Biochemist: The target is a Trm112p-like protein from Bacteroidota: MKKDLINKLCCPFDKNELELQIFAEDLSEDIREGILICPSCKRYYPIIHGIPIMSPDEYREKELELPIINRWKNQLKTSTVENFRVIEK

The starting nanobody, numbered sequentially, is: QVQLQESGGGLVQAGGSLKLSCTASGLTYPISGMGWFRQIARKKREFVASIDAALGRTNYLDSVKGRFIISRDDAKNTLYLQMNSLKPEDTAVYYCAARESRLTRSGGLPEAYWGQGTQVTVSS

Co-folded model of the target and the binder:
């Protein structure tokens, strides 16, 4: 994901600006892994292999995403995830 | 507060080698990426090399590929740049940069941290 893209993204559900946490990056160019979070509805959209997963809930597969989210648990600190939403914090 | 401290710069003859180090301290979150940038006199700061936190994937400025090797020691939060076959055009102030994996407000990137720089001078 190009770093400039963050300024062009919004929550596909409620159109709010997204918060970003980067888990892995090339400092010169690309975000490789990260998470986008809507501060209003708490939906999260993972960035995987440089691609933000911005699909509606019904087109996302929890079982495919959870192993990846679990790799990030140390960076997420006290936050957990349920139903494509960040819980706590 | 996160601080980056560079060391290992100096004067070297063309064809020589130097190894730069950068130690991060004061971290609250893991590092998402680290890299080296340089300021050549009268030019904009330019990217030299990067290493990511996930698979340790590297990227290099084309003109330094095969001569420079970036590496990190995760246990010491230390970044290295092995510079071989140095040329006079590599003369610059070299800066370490890093970013914490911290949640930021929307509309921007998390701020990167920068060291104060270390001078590398390559004589012909």
């Amino acid at each position: 994901m190009k770093k400039d893209l963050i300024n062009k993204l919004c929550c596909p559900f409620d159109k709010n600006e997204l918060e970003l946490q980067i888990f892995a990056e090339d400092l010169s160019e690309d975000i490789r892994e990260g998470i986008l979070i809507c501060p209003s509805c708490k939906r999260y959209y993972p960035i995987i292999h440089g691609i933000p997963i911005m699909s509606p809930d019904e087109y996302r597969e929890k079982e495919l995403e959870l192993p990846i989210i679990n790799r990030w648990k140390n960076q997420l600190k006290t936050s957990t995830v349920e139903n494509f939403r960040v819980i706590e914090k | 507060q996160v601080q980056l401290q560079e060391s290992g710069g100096g004067l070297v003859q063309a064809g020589g080698s130097l190894k730069l180090s950068c130690t991060a301290s004061g971290l609250t979150y893991p590092i998402s990426g680290m890299g080296w940038f340089r300021q050549i006199a009268r030019k904009k700061r330019e990217f030299v090399a990067s290493i990511d936190a996930a698979l340790g994937r590297t990227n290099y400025l084309d003109s330094v590929k095969g001569r420079f090797i970036i590496s990190r020691d995760d246990a010491k939060n230390t970044l290295y740049l092995q510079m071989n076959s140095l040329k006079p055009e590599d003369t610059a102030v070299y800066y370490c940069a890093a970013r914490e994996s911290r949640l930021t407000r929307s509309g921007g990137l998390p701020e990167a941290y920068w060291g104060q720089g270390t001078q590398v001078t390559v004589s012909s």

Structural biologist: Every structure and binding outcome here is a computed prediction, with no experimental measurement behind it.

Biochemist: The first round puts T104E and L109F into the nanobody's CDR3. T104 hydrogen-bonds to the backbone of target L20, and L109 rests against target K3. What happens?

Structural biologist: Predicted binding is about the same, so the starting design remains the reference, our running best. E104 keeps the backbone-to-backbone bond, which needs no particular side chain. F109 reaches target L20, I22 and I31 as well as K3, but the pair brings no net gain.

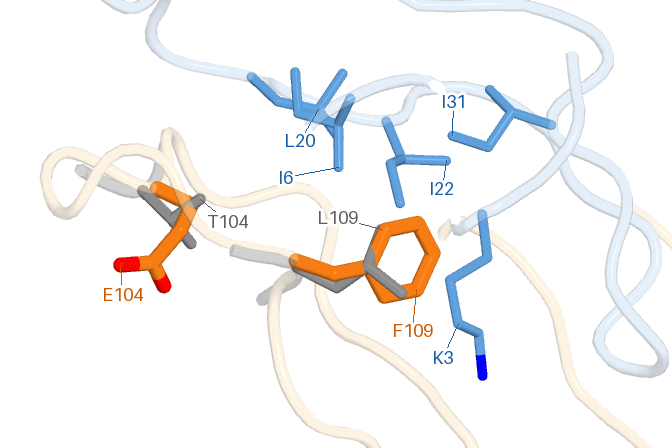
T104E and L109F near target K3, L20, I22 and I31, with old side chains gray, new ones orange and target residues blue. Only one of the repeated predictions is pictured each time, with dashes for its possible hydrogen bonds; the description keeps to bonds found in a majority of the models.

Biochemist: What about R102T with G107S? In CDR3, R102 grazes target L20 and Q21, while G107 brushes target N7, E17 and L18.

Structural biologist: This design is predicted to bind more tightly and becomes the reference. T102 stays peripheral, but S107 hydrogen-bonds to target E17 through both backbone and side chain, and neighbouring S106 now bonds to the backbone of target L18. A hydroxyl suits a carboxylate partner, so better anchoring of the loop is plausible, though either substitution could contribute.

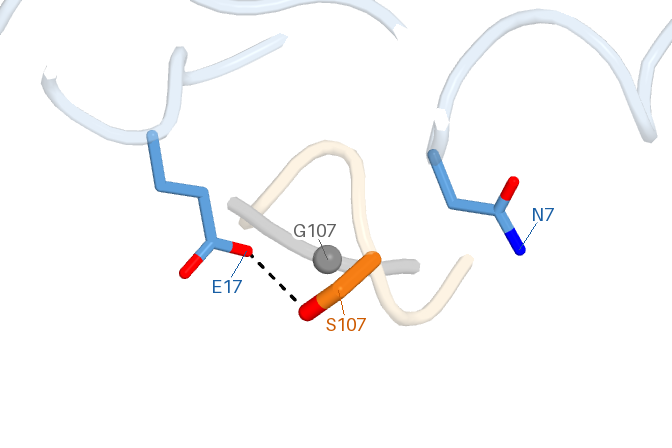
G107S beside target N7 and E17.

Biochemist: In CDR2, A53 lightly touches target F23 and A24, and A54 target A24 and E33. How do A53G and A54L fare?

Structural biologist: The variant is predicted to bind much more weakly, with no reliable pose. Glycine may loosen the loop, or leucine may crowd it; the light original contacts don't settle the matter.

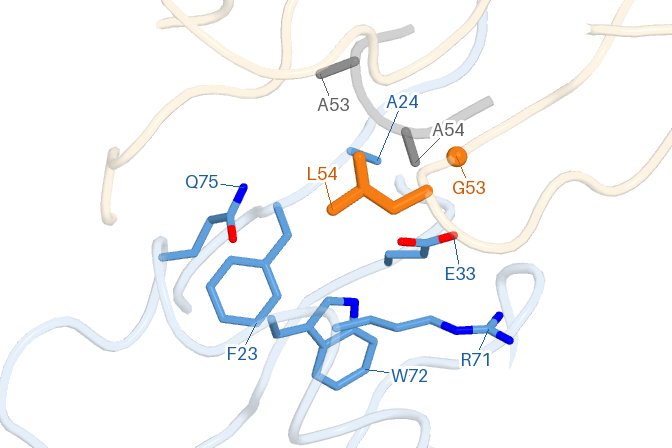
A53G and A54L near target F23, A24 and E33.

Biochemist: Next come G33F and R57D. G33 in CDR1 skims target E25 and L27. R57 in CDR2 lies against target R32 and hydrogen-bonds to it through the backbone, despite their like charges.

Structural biologist: Predicted binding is far weaker, and the placement is uncertain. Aspartate might seem a good partner for target R32, but it shortens the packing surface and brings negative charge near target E33. Alternatively, a ring may not fit where glycine sits.

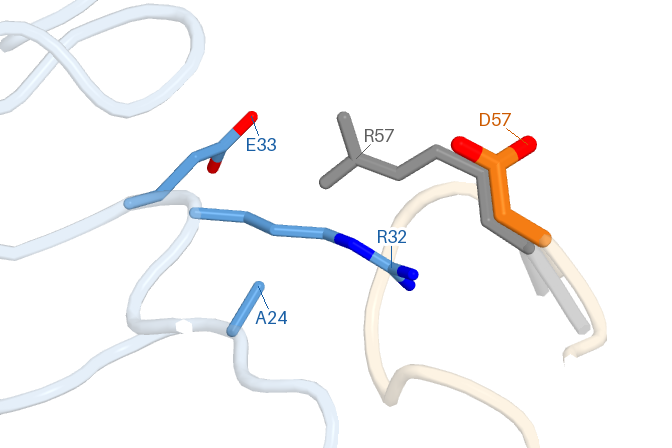
R57D overlaid on the earlier pose, with target A24, R32 and E33.

Biochemist: And T104I with S106N? These CDR3 residues pair with the target backbone, at L20 and L18 respectively.

Structural biologist: Together they are predicted to bind more weakly. I104 keeps its backbone bond and packs against target L20 and I22, but N106 makes no lasting contact, and S107 loses its side-chain bond to target E17. Added hydrophobic contact apparently fails to make up for loosening this stretch.

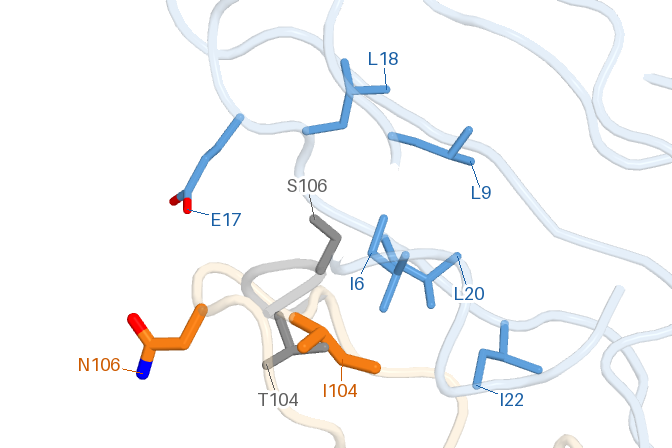
T104I and S106N near target E17, L18, L20 and I22.

Biochemist: Suppose CDR3 takes T102F and S107F. T102 only brushes target L20, Q21 and I22, while S107 bonds to target E17.

Structural biologist: The model predicts much weaker binding and cannot place the nanobody confidently. Phenylalanine at 107 has no hydroxyl to offer the carboxylate, and either ring could be too bulky for the loop to lie flat.

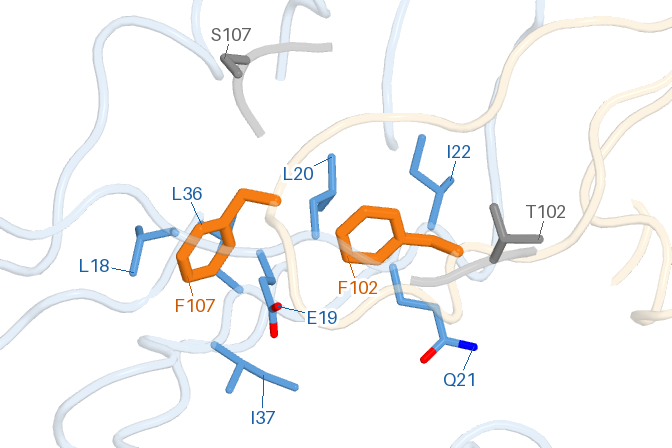
T102F and S107F overlaid on the earlier pose, near target L18 through I22.

Biochemist: What do S32H and S50N do? S32 in CDR1 nestles against target I22, F23 and E25, bonding to E25 through backbone and side chain. S50 in CDR2 hydrogen-bonds to target D26.

Structural biologist: They are predicted to weaken binding greatly, leaving no dependable pose. Both serines make short-range bonds to acidic residues. Histidine and asparagine can also donate hydrogen bonds, but probably need more room.

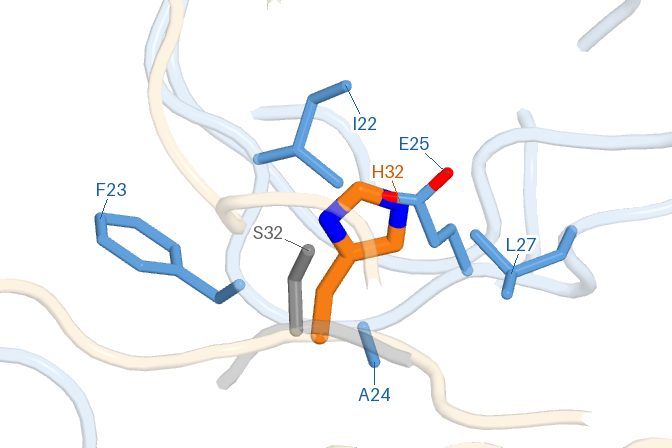
S32H overlaid on the earlier pose, with target I22, F23 and E25.

Biochemist: Now consider T102I and S106V. T102 has just its glancing contacts, and S106 hydrogen-bonds to the backbone of target L18.

Structural biologist: Tighter binding is predicted, and this becomes the reference. V106 retains the backbone pairing and adds packing against target E17 and L18, while I102 still hardly touches the target. Nanobody S101 also gains a bond to target Q75, and L103 reaches target I37. Valine and isoleucine favor extended backbones, so they may steady the loop along the target's strand, though their contributions can't be separated.

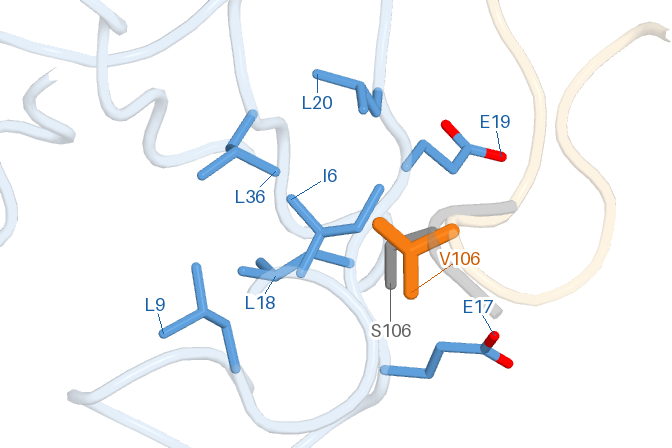
S106V near target E17, L18 and L20.

Biochemist: How about R57Y and A97Y? In this reference, R57 forms a salt bridge with target E33 besides contacting R32. A97, at the base of CDR3, grazes target L27.

Structural biologist: That pair is predicted to bind far more weakly, without a trustworthy pose. Tyrosine, like the earlier aspartate, cannot form a salt bridge with target E33. A large ring at the base of CDR3 could also disturb the loop.

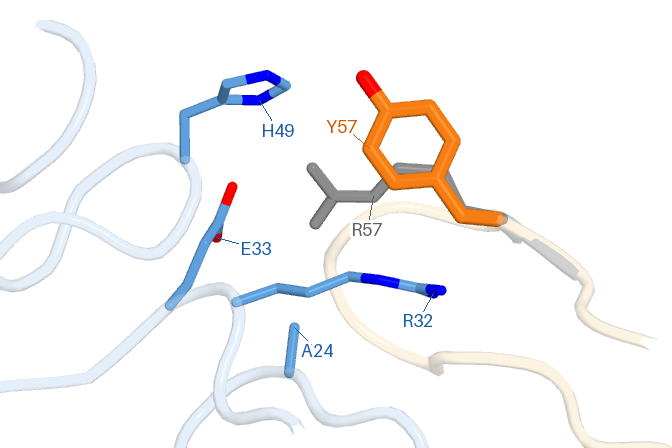
R57Y overlaid on the earlier pose, with target R32 and E33.

Biochemist: Take I102V and V106I. Nanobody I102 skims target L20 and Q21, and V106 sits against target E17 and L18.

Structural biologist: Predicted binding is essentially unchanged, so the reference stays. I106 keeps the backbone bond and extends to target I6 and L20, while nanobody R105 loses its salt bridge to target E17. These may offset each other. Both positions seem to accept either branched side chain.

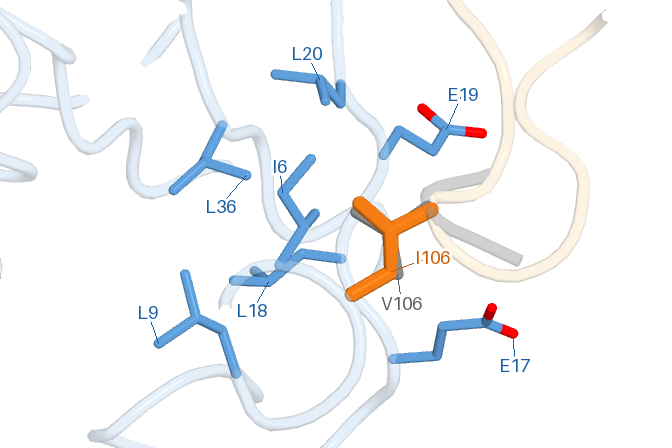
V106I among target I6, E17, L18 and L20.

Biochemist: What follows from P30L and R99H? P30 in CDR1 leans on target Q75, and R99 in CDR3 packs against target E25 in a salt bridge.

Structural biologist: Binding is predicted to be much weaker, with the pose unresolved. Histidine is shorter than arginine and mostly neutral, making it a poor replacement opposite glutamate. Losing proline may also relax CDR1.

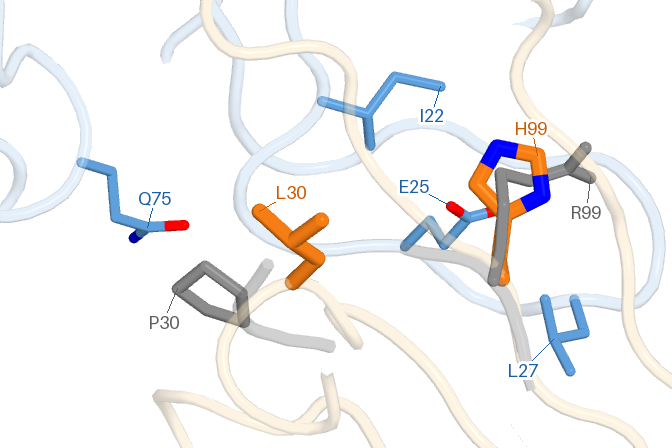
P30L and R99H overlaid on the earlier pose, with target E25 and Q75.

Biochemist: S32D and R99L both change nanobody residues that hold target E25, by hydrogen bonds and a salt bridge respectively. What results?

Structural biologist: The variant is predicted to bind far more weakly and finds no convincing placement. It puts a negative charge beside that glutamate while removing its positive partner, so electrostatic mismatch is a likely explanation.

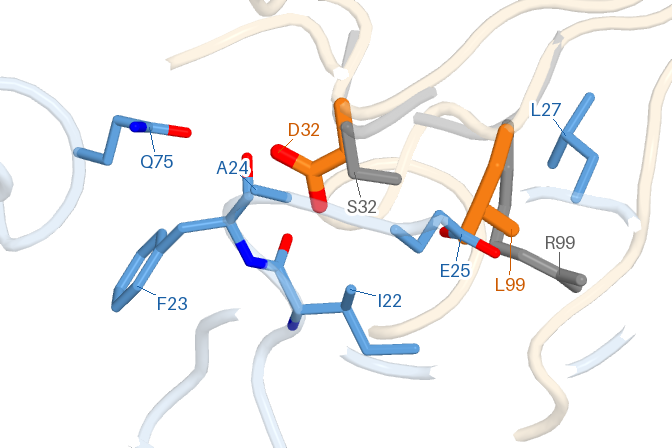
S32D and R99L overlaid on the earlier pose, near target I22, F23 and E25.

Biochemist: And R105Y with L109W in CDR3? R105 forms a salt bridge with target E17, and L109 now packs against target I6 and L20.

Structural biologist: Much weaker binding is predicted, and no pose is reliable. Tyrosine gives up the charge pair, although the variant carrying I106 lost that bridge without an overall penalty. Tryptophan may overfill a site that accepted phenylalanine in an earlier design. The cause remains open.

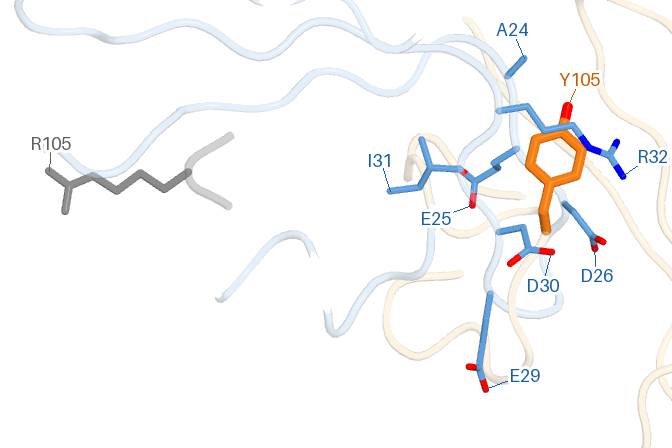
R105Y overlaid on the earlier pose, with target D26, E29, D30 and R32.

Biochemist: Then there are G35Q and R99S. G35 in CDR1 has a faint contact with target L27, and R99 pairs with target E25.

Structural biologist: This design is predicted to bind much more weakly, its position uncertain. Serine has neither arginine's reach nor its charge, and glutamine adds polar bulk near a leucine, where space may be scarce.

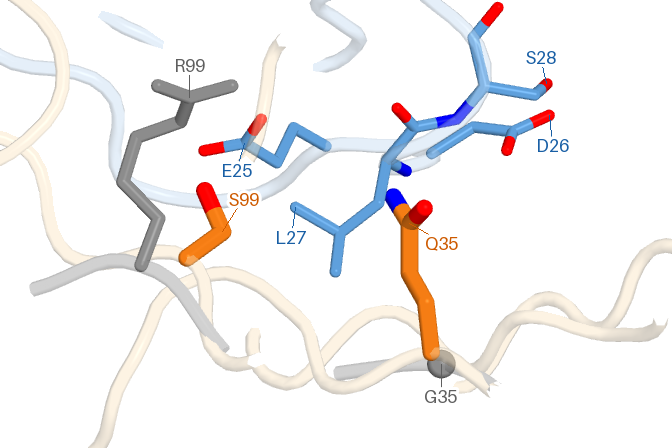
G35Q and R99S overlaid on the earlier pose, near target E25 and L27.

Biochemist: What of S101T and R105H in CDR3? S101 hydrogen-bonds to target Q21, Q75 and the backbone of I22, while R105 pairs with target E17.

Structural biologist: Predicted binding becomes far weaker, with no credible pose. Threonine keeps the hydroxyl, but its extra methyl could upset closely spaced hydrogen bonds. Histidine at 105 also largely removes the positive charge, so neither can be singled out.

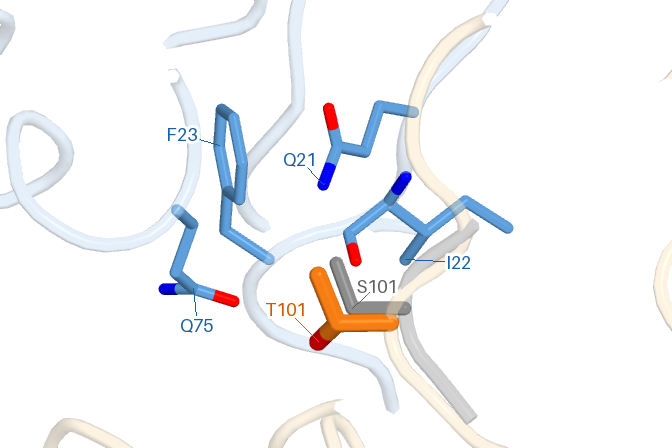
S101T overlaid on the earlier pose, with target Q21, I22 and Q75.

Biochemist: How does the nanobody take R99N and S101F? R99 engages target E25, and S101 links target Q21, I22 and Q75.

Structural biologist: It is predicted to bind much more weakly and cannot be placed with confidence. Asparagine drops the charge, and phenylalanine replaces a bonding hydroxyl with a bulky ring. Every replacement of R99 fits a need for arginine, although each comes with a second substitution.

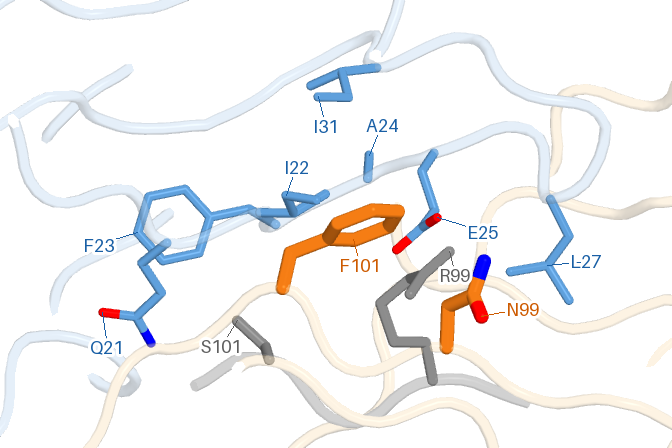
R99N and S101F overlaid on the earlier pose, near target Q21, I22 and E25.

Biochemist: Consider G33V and I51V. G33 in CDR1 brushes target E25 and L27, and I51 in CDR2 scarcely meets target E25.

Structural biologist: Far weaker binding is predicted, with a doubtful pose. Such slight contacts explain little. Since I51V is conservative and the G33F variant fared similarly, I suspect position 33 lacks room for a substantial side chain.

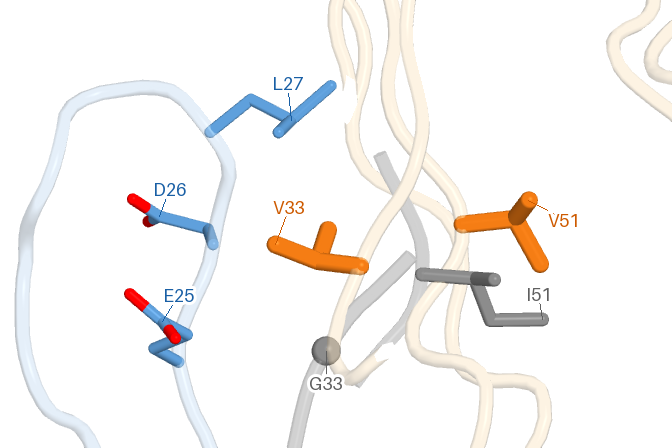
G33V and I51V near target E25, D26 and L27.

Biochemist: What happens with D52E and A98P? D52 in CDR2 packs against target A24 and E25 and forms a salt bridge with R32. A98 in CDR3 grazes target L27.

Structural biologist: They are predicted to make binding much weaker, and the pose is unreliable. Glutamate preserves the charge, but its extra length may misplace it. Proline removes a backbone hydrogen-bond donor and could distort the start of CDR3.

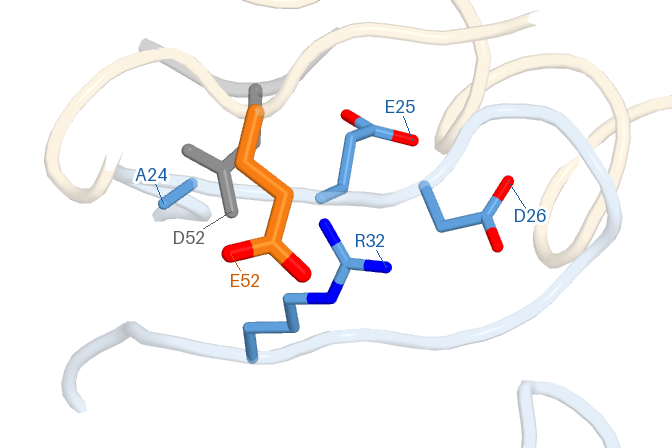
D52E overlaid on the earlier pose, with target A24, E25 and R32.

Biochemist: And S50N together with T104I? Nanobody S50 bonds to target D26, and T104 pairs with the backbone of target L20.

Structural biologist: The combination is predicted to bind far more weakly, with no secure placement. I104 kept its backbone bond in an earlier design, whereas both variants containing N50 lack a reliable pose. That casts suspicion on S50N without isolating it.

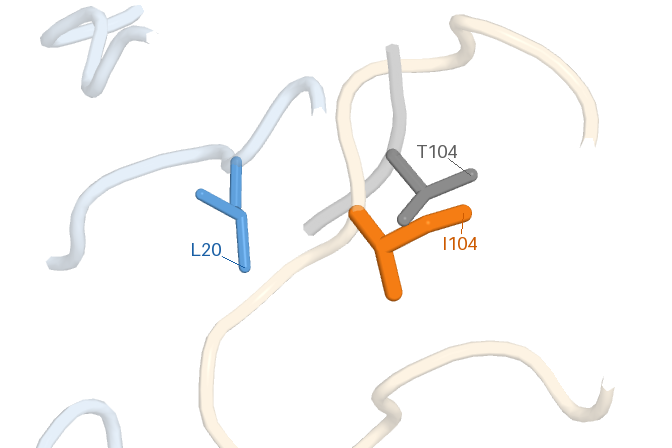
T104I beside target L20.

Biochemist: Which design comes out best overall?

Structural biologist: The reference carrying R102I, S106V and G107S, all in CDR3. It is predicted to bind much more tightly than the starting nanobody, with a confidently modelled interface. Its sequence is: QVQLQESGGGLVQAGGSLKLSCTASGLTYPISGMGWFRQIARKKREFVASIDAALGRTNYLDSVKGRFIISRDDAKNTLYLQMNSLKPEDTAVYYCAARESILTRVSGLPEAYWGQGTQVTVSS

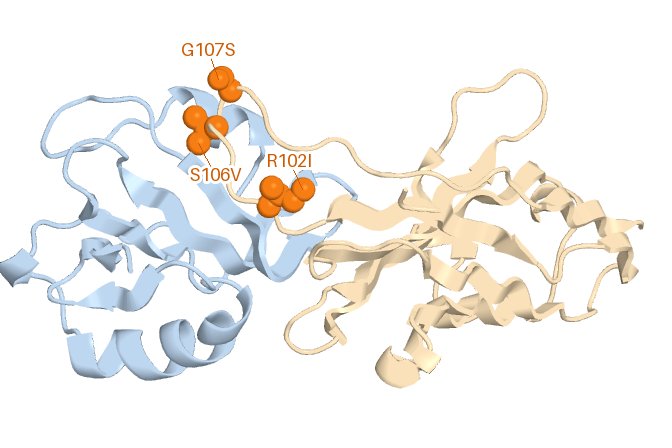
The final complex, with the target pale blue, the nanobody pale orange and side chains that differ from the start as orange spheres.

Biochemist: So what does this target want from a binder?

Structural biologist: The predictions favor a CDR3 lying along target E17 through I22, with backbone pairing from nanobody positions 104 and 106. They favor valine or isoleucine at 102 and 106, and serine at 101 and 107 for hydrogen bonds. Nanobody L103 and L109 supply hydrophobic packing, as does framework F37 against target L27.

The target's acidic residues appear to want compact donors and long positive side chains: nanobody S32 and R99 for E25, S50 and N59 for D26, R57 for E33, and R105 with S107 for E17. Nanobody D52 complements target R32.

Because the substitutions come in pairs, individual preferences remain inferences. Still, the predictions argue against enlarging the bonding serines at 32, 50, 101 and 107, removing the charge at 57 or 99, or adding bulk at small residues such as G33, G35 and A97, where light contact need not mean spare room.